User: My target is a DUF357 domain-containing protein from a Candidatus Aenigmatarchaeota archaeon: MEFEKEVENEIKKMEEIVKKIKLKDPVATEVYNLALSYLIDAKHFLEGKDFLRAFEAVIICWAYIDACLHFNFLEVPEEFKDYFTV

My starting binder is a nanobody: EVQLVESGGGTVQPGGSLRLSCEVSGTILSINAMGWDRQAPGKQRELVATIVRGIFLFYADSVKGRFAISRDKDKNTVYLEMNNLKPEDTAVYYCDVDYDVPGRELLGSSWGQGTQVTVSS

The predicted pose of the binder on its target:
């Protein structure tokens, strides 16, 4: 119950963030699209109640975005920067 | 300047269908996300559906399976097909868009004036 809600909240937060991410450098297009595909996977696992794999997938999505932010390939509004390591 | 023109709202009986459309115009280079929010009286505005980068689609849980979002990339128009409508879908529906603006660090955002959807017997 608590873990399921935490996974749901992580996925919902990531959905909010990707709506606002700007792709600054087209070199990162494939990696960012891969991050979005992991978010799709996370939602699929959540619907199937596979909470462990749902969490794994959303964290992978997070990690790809975080790496891209460090390279300045992506930009995110200030209100979401605390979610990442930048 | 970006302008949004929404249409397709109205009154329908429970179980009915409506199709909303929103045409986005103005000087914009690329659209990052297009979608629909809604706000019922006395409630907070909520995201209904969005398309991110023309690829990733997501829906609020309350509309999944009943609503379908789509985009006509040639005309910068987004549609919301609403089926099996319920009284709780009654709200003002707002088209929203997030777009790239040259010289800005962040995306620009714009919302329409809204279109009323009423589901009542």
């Amino acid at each position: 119950m608590e873990f399921e809600k935490e996974v749901e909240n992580e996925i919902k937060k990531m959905e909010e963030i990707v709506k606002k991410i700007k792709l600054k450098d087209p070199v990162a297009t494939e990696v960012y699209n891969l991050a979005l595909s992991y978010l799709i996977d996370a939602k699929h696992f959540l619907e199937g109640k596979d909470f462990l794999r749902a969490f794994e997938a959303v964290i992978i999505c997070w990690a790809y975005i975080d790496a891209c932010l460090h390279f300045n390939f992506l930009e995110v509004p200030e209100e979401f920067k605390d979610y990442f390591t930048v | 300047e970006v302008q949004l023109v929404e249409s397709g709202g109205g009154t329908v009986q429970p179980g009915g269908s409506l199709r909303l459309s929103c045409e986005v115009s103005g000087t914009i280079l690329s659209i990052n996300a297009m979608g629909w929010d809604r706000q019922a009286p006395g409630k907070q505005r909520e995201l209904v559906a969005t398309i991110v980068r023309g690829i990733f689609l997501f829906y609020a849980d309350s509309v999944k399976g009943r609503f379908a979002i789509s985009r006509d990339k040639d005309k910068n128009t987004v549609y919301l097909e609403m089926n099996n409508l319920k009284p709780e879908d009654t709200a003002v529906y707002y088209c929203d868009v997030d777009y790239d603006v040259p010289g800005r660090e962040l995306l620009g955002s714009s919302w329409g004036q809204g279109t009323q959807v009423t589901v009542s017997s």

Where do they meet?

Model: The site spans the target's helical residues from E15 to E47, with loop residues I21 to K24 and E75 to P77. Binder CDR3 faces the target's lysines K19, K20 and K22, while CDR2 lies against Y32, L36, L39 and I40. Numbering is sequential along each chain, with no antibody scheme. All structures and binding effects here are computed, without experimental testing.

User: Call the best design so far the baseline. Does V52A with S109H strengthen binding?

Model: No, predicted binding gets weaker. V52 in CDR2 grazes target V18 and K19, and S109 in CDR3 hydrogen-bonds to K20. Histidine may be too bulky there, but the mutant cannot be placed reliably, so neither mutation can be singled out.

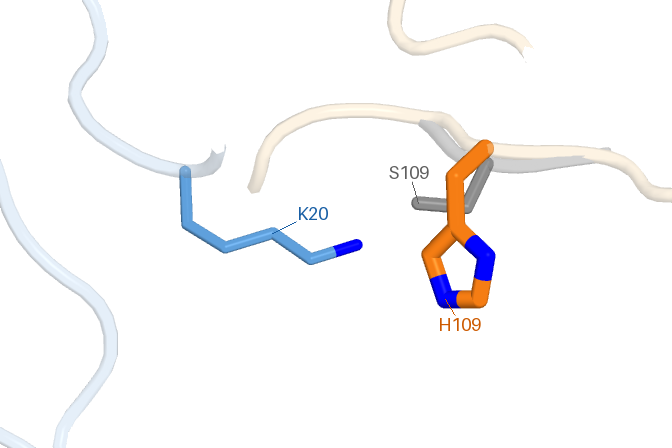
S109H near target K20, overlaid on the baseline pose, with the old side chain gray, the new one orange and target residues blue. Throughout, dashed lines are the polar contacts of just the one model drawn; a bond that most other predictions lack is treated as absent in the text.

User: Does F58E hold the target more firmly than the baseline does?

Model: No, less firmly in the prediction. F58 in CDR2 rests against target E15. The mutant's pose is uncertain, but replacing a ring with an acid beside another acid plausibly causes repulsion.

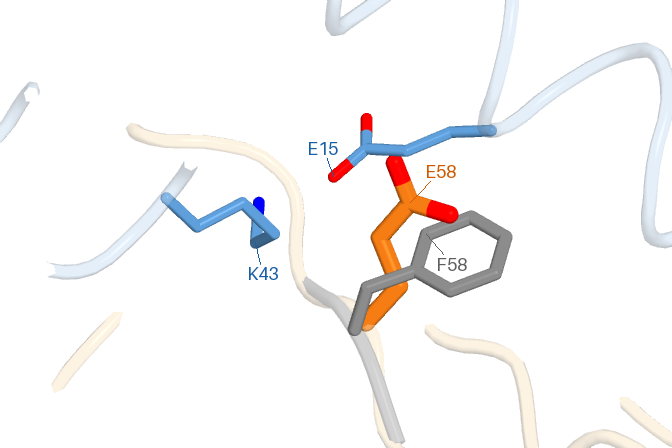
F58E overlaid on the baseline pose, with target E15 and K43.

User: Which way would T50I with F58A move binding?

Model: Downward, as modeled. Alanine removes the ring lying against target E15, and isoleucine removes a CDR2 hydroxyl at the edge of K19. Without a dependable pose, either could be responsible.

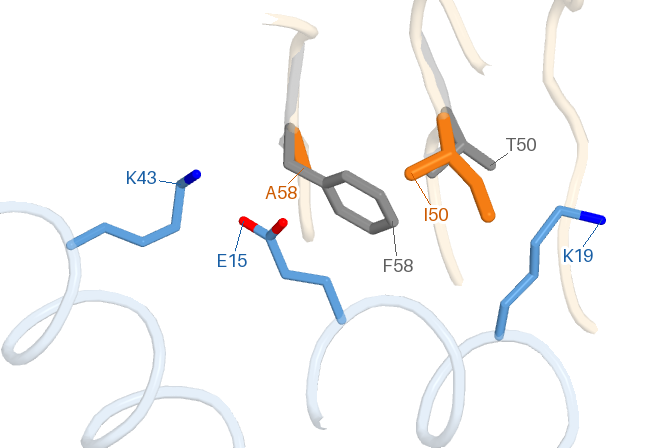
F58A and T50I overlaid on the baseline pose, with target E15, K19 and K43.

User: Does A33Y improve binding?

Model: No, it is expected to weaken it. A33 in CDR1 just brushes target K19. Tyrosine may not fit that space, though no trustworthy pose shows this.

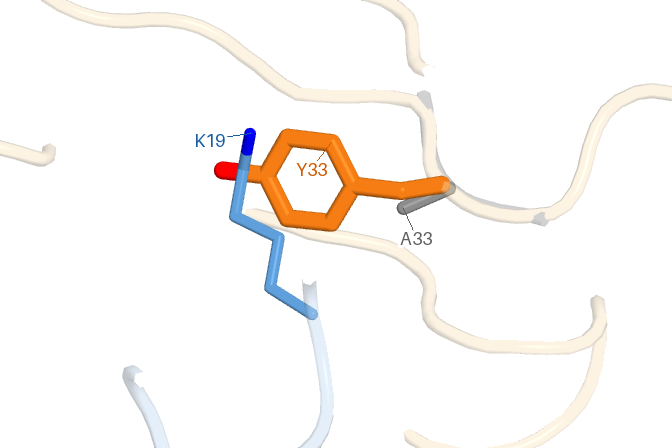
A33Y overlaid on the baseline pose, with target K19.

User: Is the target held more tightly with D96K and L107H?

Model: No, the prediction is a looser hold, with no clear placement. In CDR3, D96 forms a salt bridge with target K19, and L107 lies against K20 and K22. Lysine would turn attraction into repulsion, and histidine may suit the lysines' carbon chains less well than leucine.

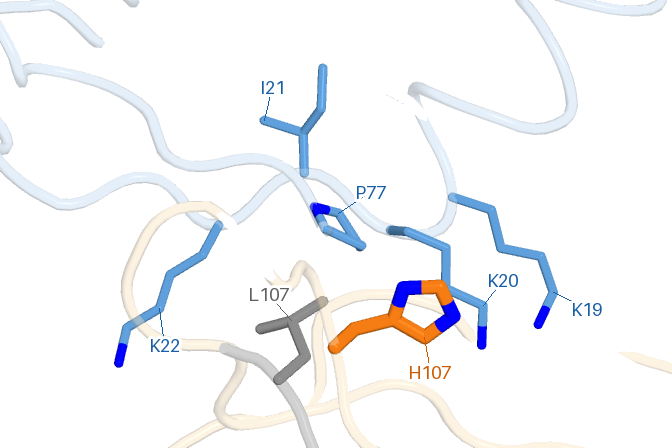
L107H overlaid on the baseline pose, with target K19, K20, I21, K22 and P77.

User: Where would V101A with R104E take binding?

Model: Predicted binding falls, and the pose is unresolved. Both sit in CDR3, where V101 skims target K22 and R104 makes a backbone hydrogen bond to it. Those contacts offer no clear explanation.

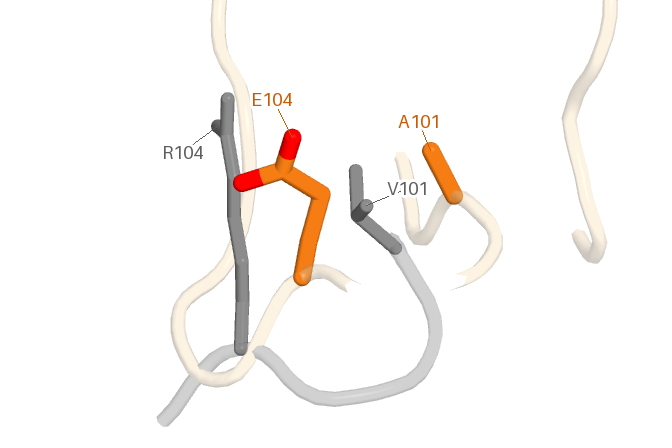
R104E and V101A overlaid on the baseline pose, with no target residue close enough to draw.

User: Does I55Y strengthen binding?

Model: No, computed binding weakens. I55 in CDR2 has only slight contact with target N33. The larger ring might disturb the loop, but the mutant's position is too uncertain to tell.

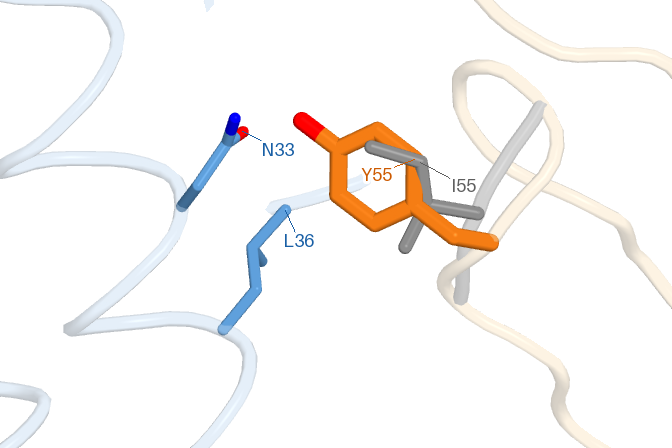
I55Y overlaid on the baseline pose, with target N33 and L36.

User: Do F58L and E105R give a firmer hold?

Model: No, a weaker one is predicted, again without a reliable pose. Arginine could relieve the like-charge contact between CDR3's E105 and target E75, but adds positive charge near several lysines. Leucine gives up the ring against E15. Their effects cannot be separated.

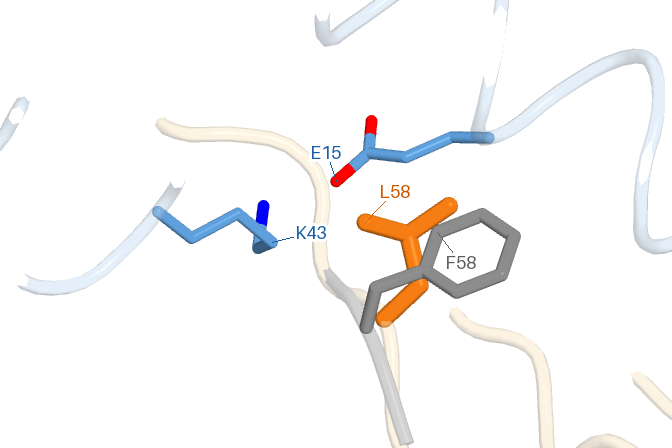
F58L overlaid on the baseline pose, with target E15 and K43.

User: In what direction would F56V move binding?

Model: Sharply upward in the prediction, making this the new baseline. F56 in CDR2 lies against target L39, I40 and K43, whereas valine only grazes I40. Binder A33 now presses on K19, I55 on I40 and L57 on E15, while F58 leaves E15. The gain probably comes from the binder settling differently.

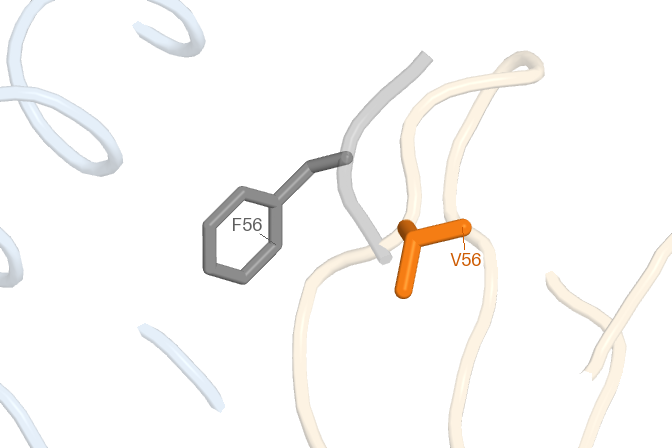
F56V, with the earlier binder overlaid on the mutant's pose and no target residue close enough to draw.

User: Does adding D98E and R104E strengthen binding?

Model: Yes, predicted binding strengthens, and both join the baseline. At CDR3 position 98, the longer acid keeps the salt bridge to target K20 and shifts its packing from K20 to K19. Position 104 keeps its backbone bond to K22. Binder E105 loses a salt bridge to K24, and S109 its bond to K20. Less positive charge near the lysines may help, but neither mutation is isolated.

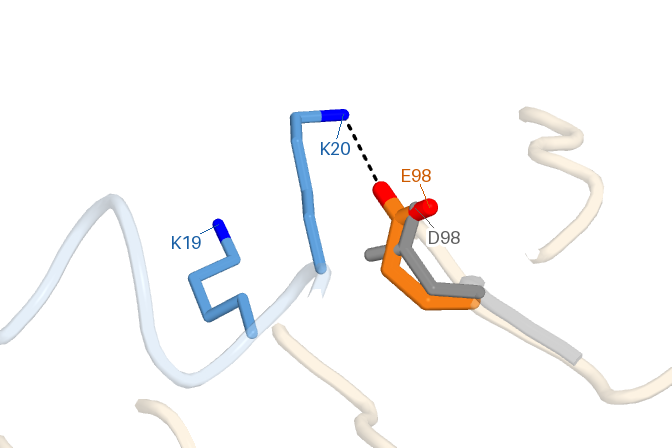
D98E with target K19 and K20.

User: Does L106Y leave the target more firmly bound?

Model: No, about as firmly in the model, so leucine stays. L106 in CDR3 touches target P77, and tyrosine also reaches E75 and V76. The broader contact brings no evident benefit.

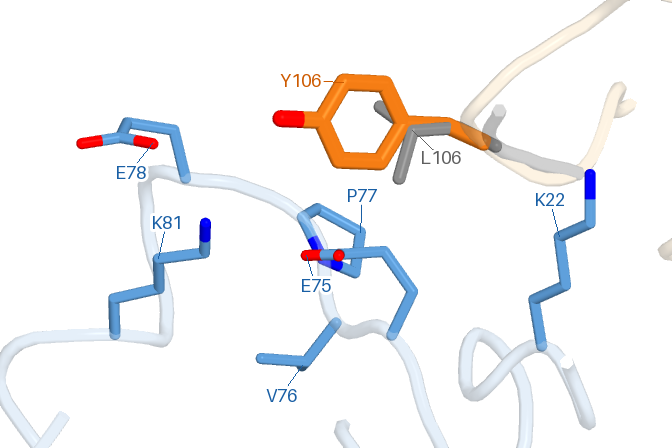
L106Y with target K22, E75, V76, P77, E78 and K81.

User: How would R53V with E105Y shift binding?

Model: Steeply downward, as computed. R53 in CDR2 lies along target Y32 and L36 and hydrogen-bonds to N33, but valine retains only L36. Binder V52 also loses K19. Y105 replaces a like-charge contact with packing and a hydrogen bond to E75. Losing arginine's reach seems the likelier cause, though both change together.

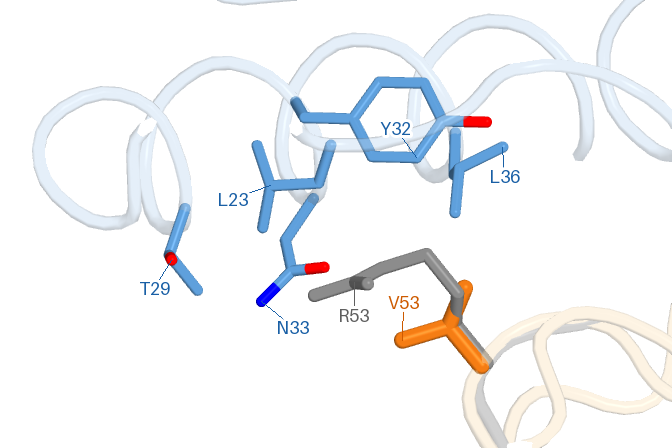
R53V with target L23, T29, Y32, N33 and L36.

User: Do V56F and E98N improve binding?

Model: Yes, the prediction improves, and this becomes the baseline. Where V56 grazes target I40, the restored phenylalanine meets N33, L36 and S37, a different patch from its original one. N98 stays against K19 without the K20 salt bridge. Binder F58 gains L39 and I40, and Y59 gains a backbone hydrogen bond to K43, while V52, I55 and L57 lose contacts. This pair alone cannot apportion the credit.

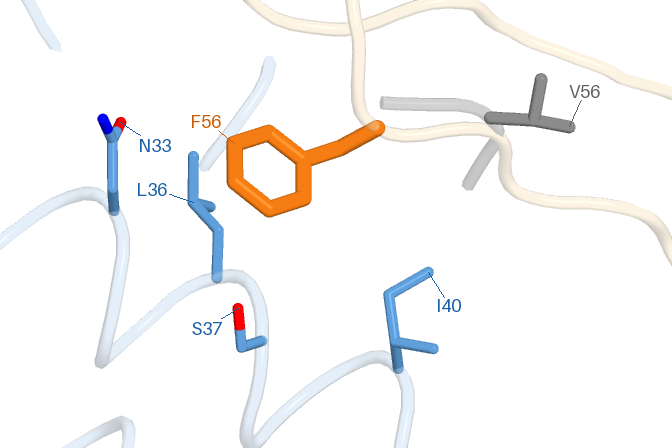
V56F with target N33, L36, S37 and I40.

User: Is the hold firmer with N98E and L106Y?

Model: No, it is predicted to be less firm. Glutamate adds target K20 to the K19 contact, and tyrosine adds V76 to E75 and P77. These added contacts do not explain the decline.

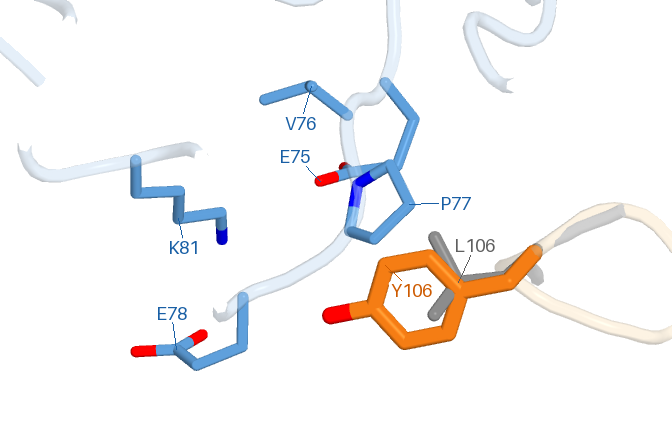
L106Y with target E75, V76, P77, E78 and K81.

User: Which way does N98E alone move binding?

Model: Far downward in the model. Glutamate stays against target K19 and regains the K20 salt bridge, while binder L106 loses E75. Perhaps the longer, charged side chain displaces CDR3. This isolates a preference for asparagine in this background, and hints that tyrosine at 106 softens the previous mutant's loss.

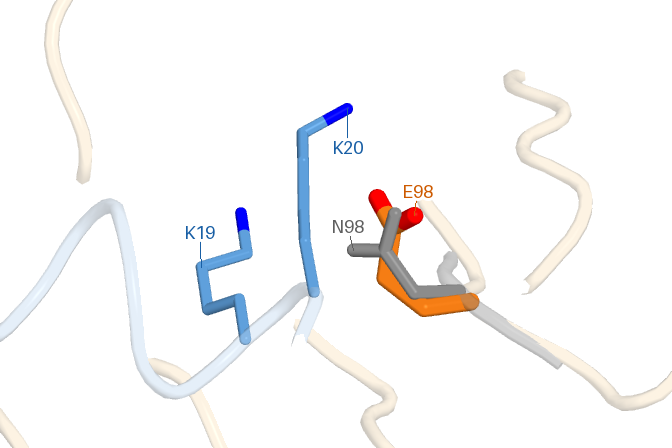
N98E with target K19 and K20.

User: Does F58E with L106Y strengthen binding?

Model: No, predicted binding gets much weaker. F58 covers target E15, L39 and I40, whereas glutamate keeps only E15, a like charge. Binder F56 loses N33 and S37, and Y59 loses K43, as I55 moves onto N33 and L36 and V52 onto K19. Y106 again adds V76.

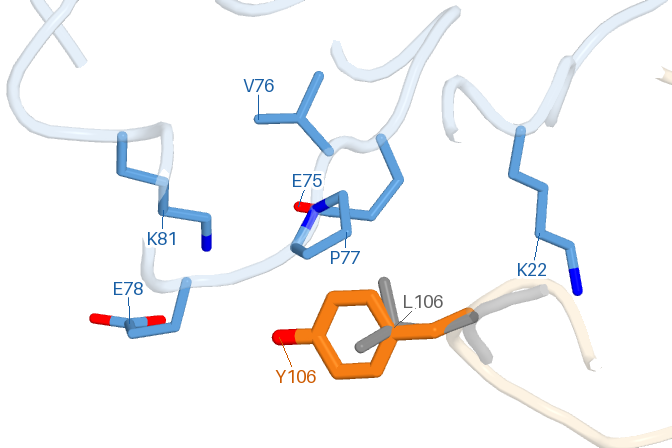
L106Y with target K22, E75, V76, P77, E78 and K81.

User: Does F58E by itself hold the target more firmly?

Model: No, far less firmly in the prediction. The same CDR2 rearrangement appears, so this mutation is enough to cause it. A new salt bridge to target K19 apparently cannot offset repulsion from E15 and the lost hydrophobic contact with L39 and I40.

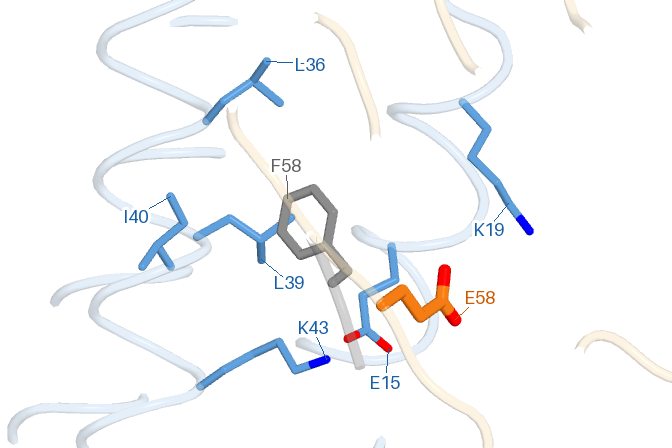
F58E with target E15, K19, L36, L39, I40 and K43.

User: Which design comes out best overall?

Model: The baseline reached with V56F and E98N: EVQLVESGGGTVQPGGSLRLSCEVSGTILSINAMGWDRQAPGKQRELVATIVRGIFLFYADSVKGRFAISRDKDKNTVYLEMNNLKPEDTAVYYCDVNYDVPGEELLGSSWGQGTQVTVSS

Its net mutations are D98N and R104E. It has a confidently modeled interface and is predicted to bind far better than the start.

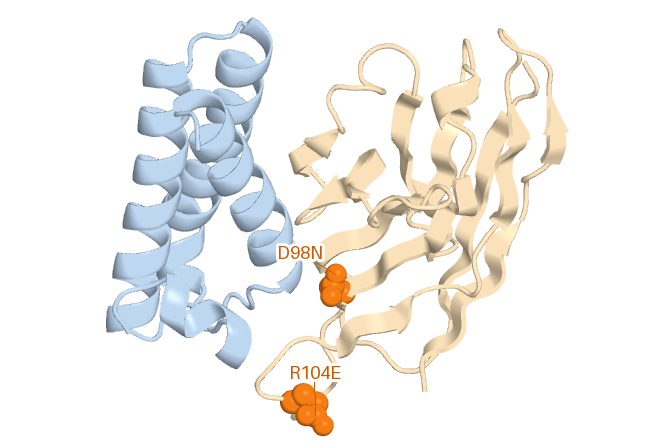
The whole final complex, with the target pale blue, the binder pale orange and side chains differing from the start as orange spheres.

User: What does this target want from a binder?

Model: The predictions favor a CDR2 that covers the helical face, with an aromatic F58 on target E15, L39 and I40, and a long, polar R53 on Y32, N33 and L36. Position 56 depends on context, with valine favored in the starting sequence and phenylalanine present in the best.

Around the target's lysines, the favored design pairs binder D96 with K19 and D100 with K22, sets neutral N98 against K19, and lays hydrophobic L107 along K20 to K22. It also carries E104, whose individual contribution is unknown, and framework K64 pairs with target E47.

The predictions argue against an acid at 58, glutamate at 98 in the final background, and tyrosine at 33 or 55 in the starting one. Tyrosine at 106 offers no gain alone, and an extra salt bridge is no guarantee of better predicted binding.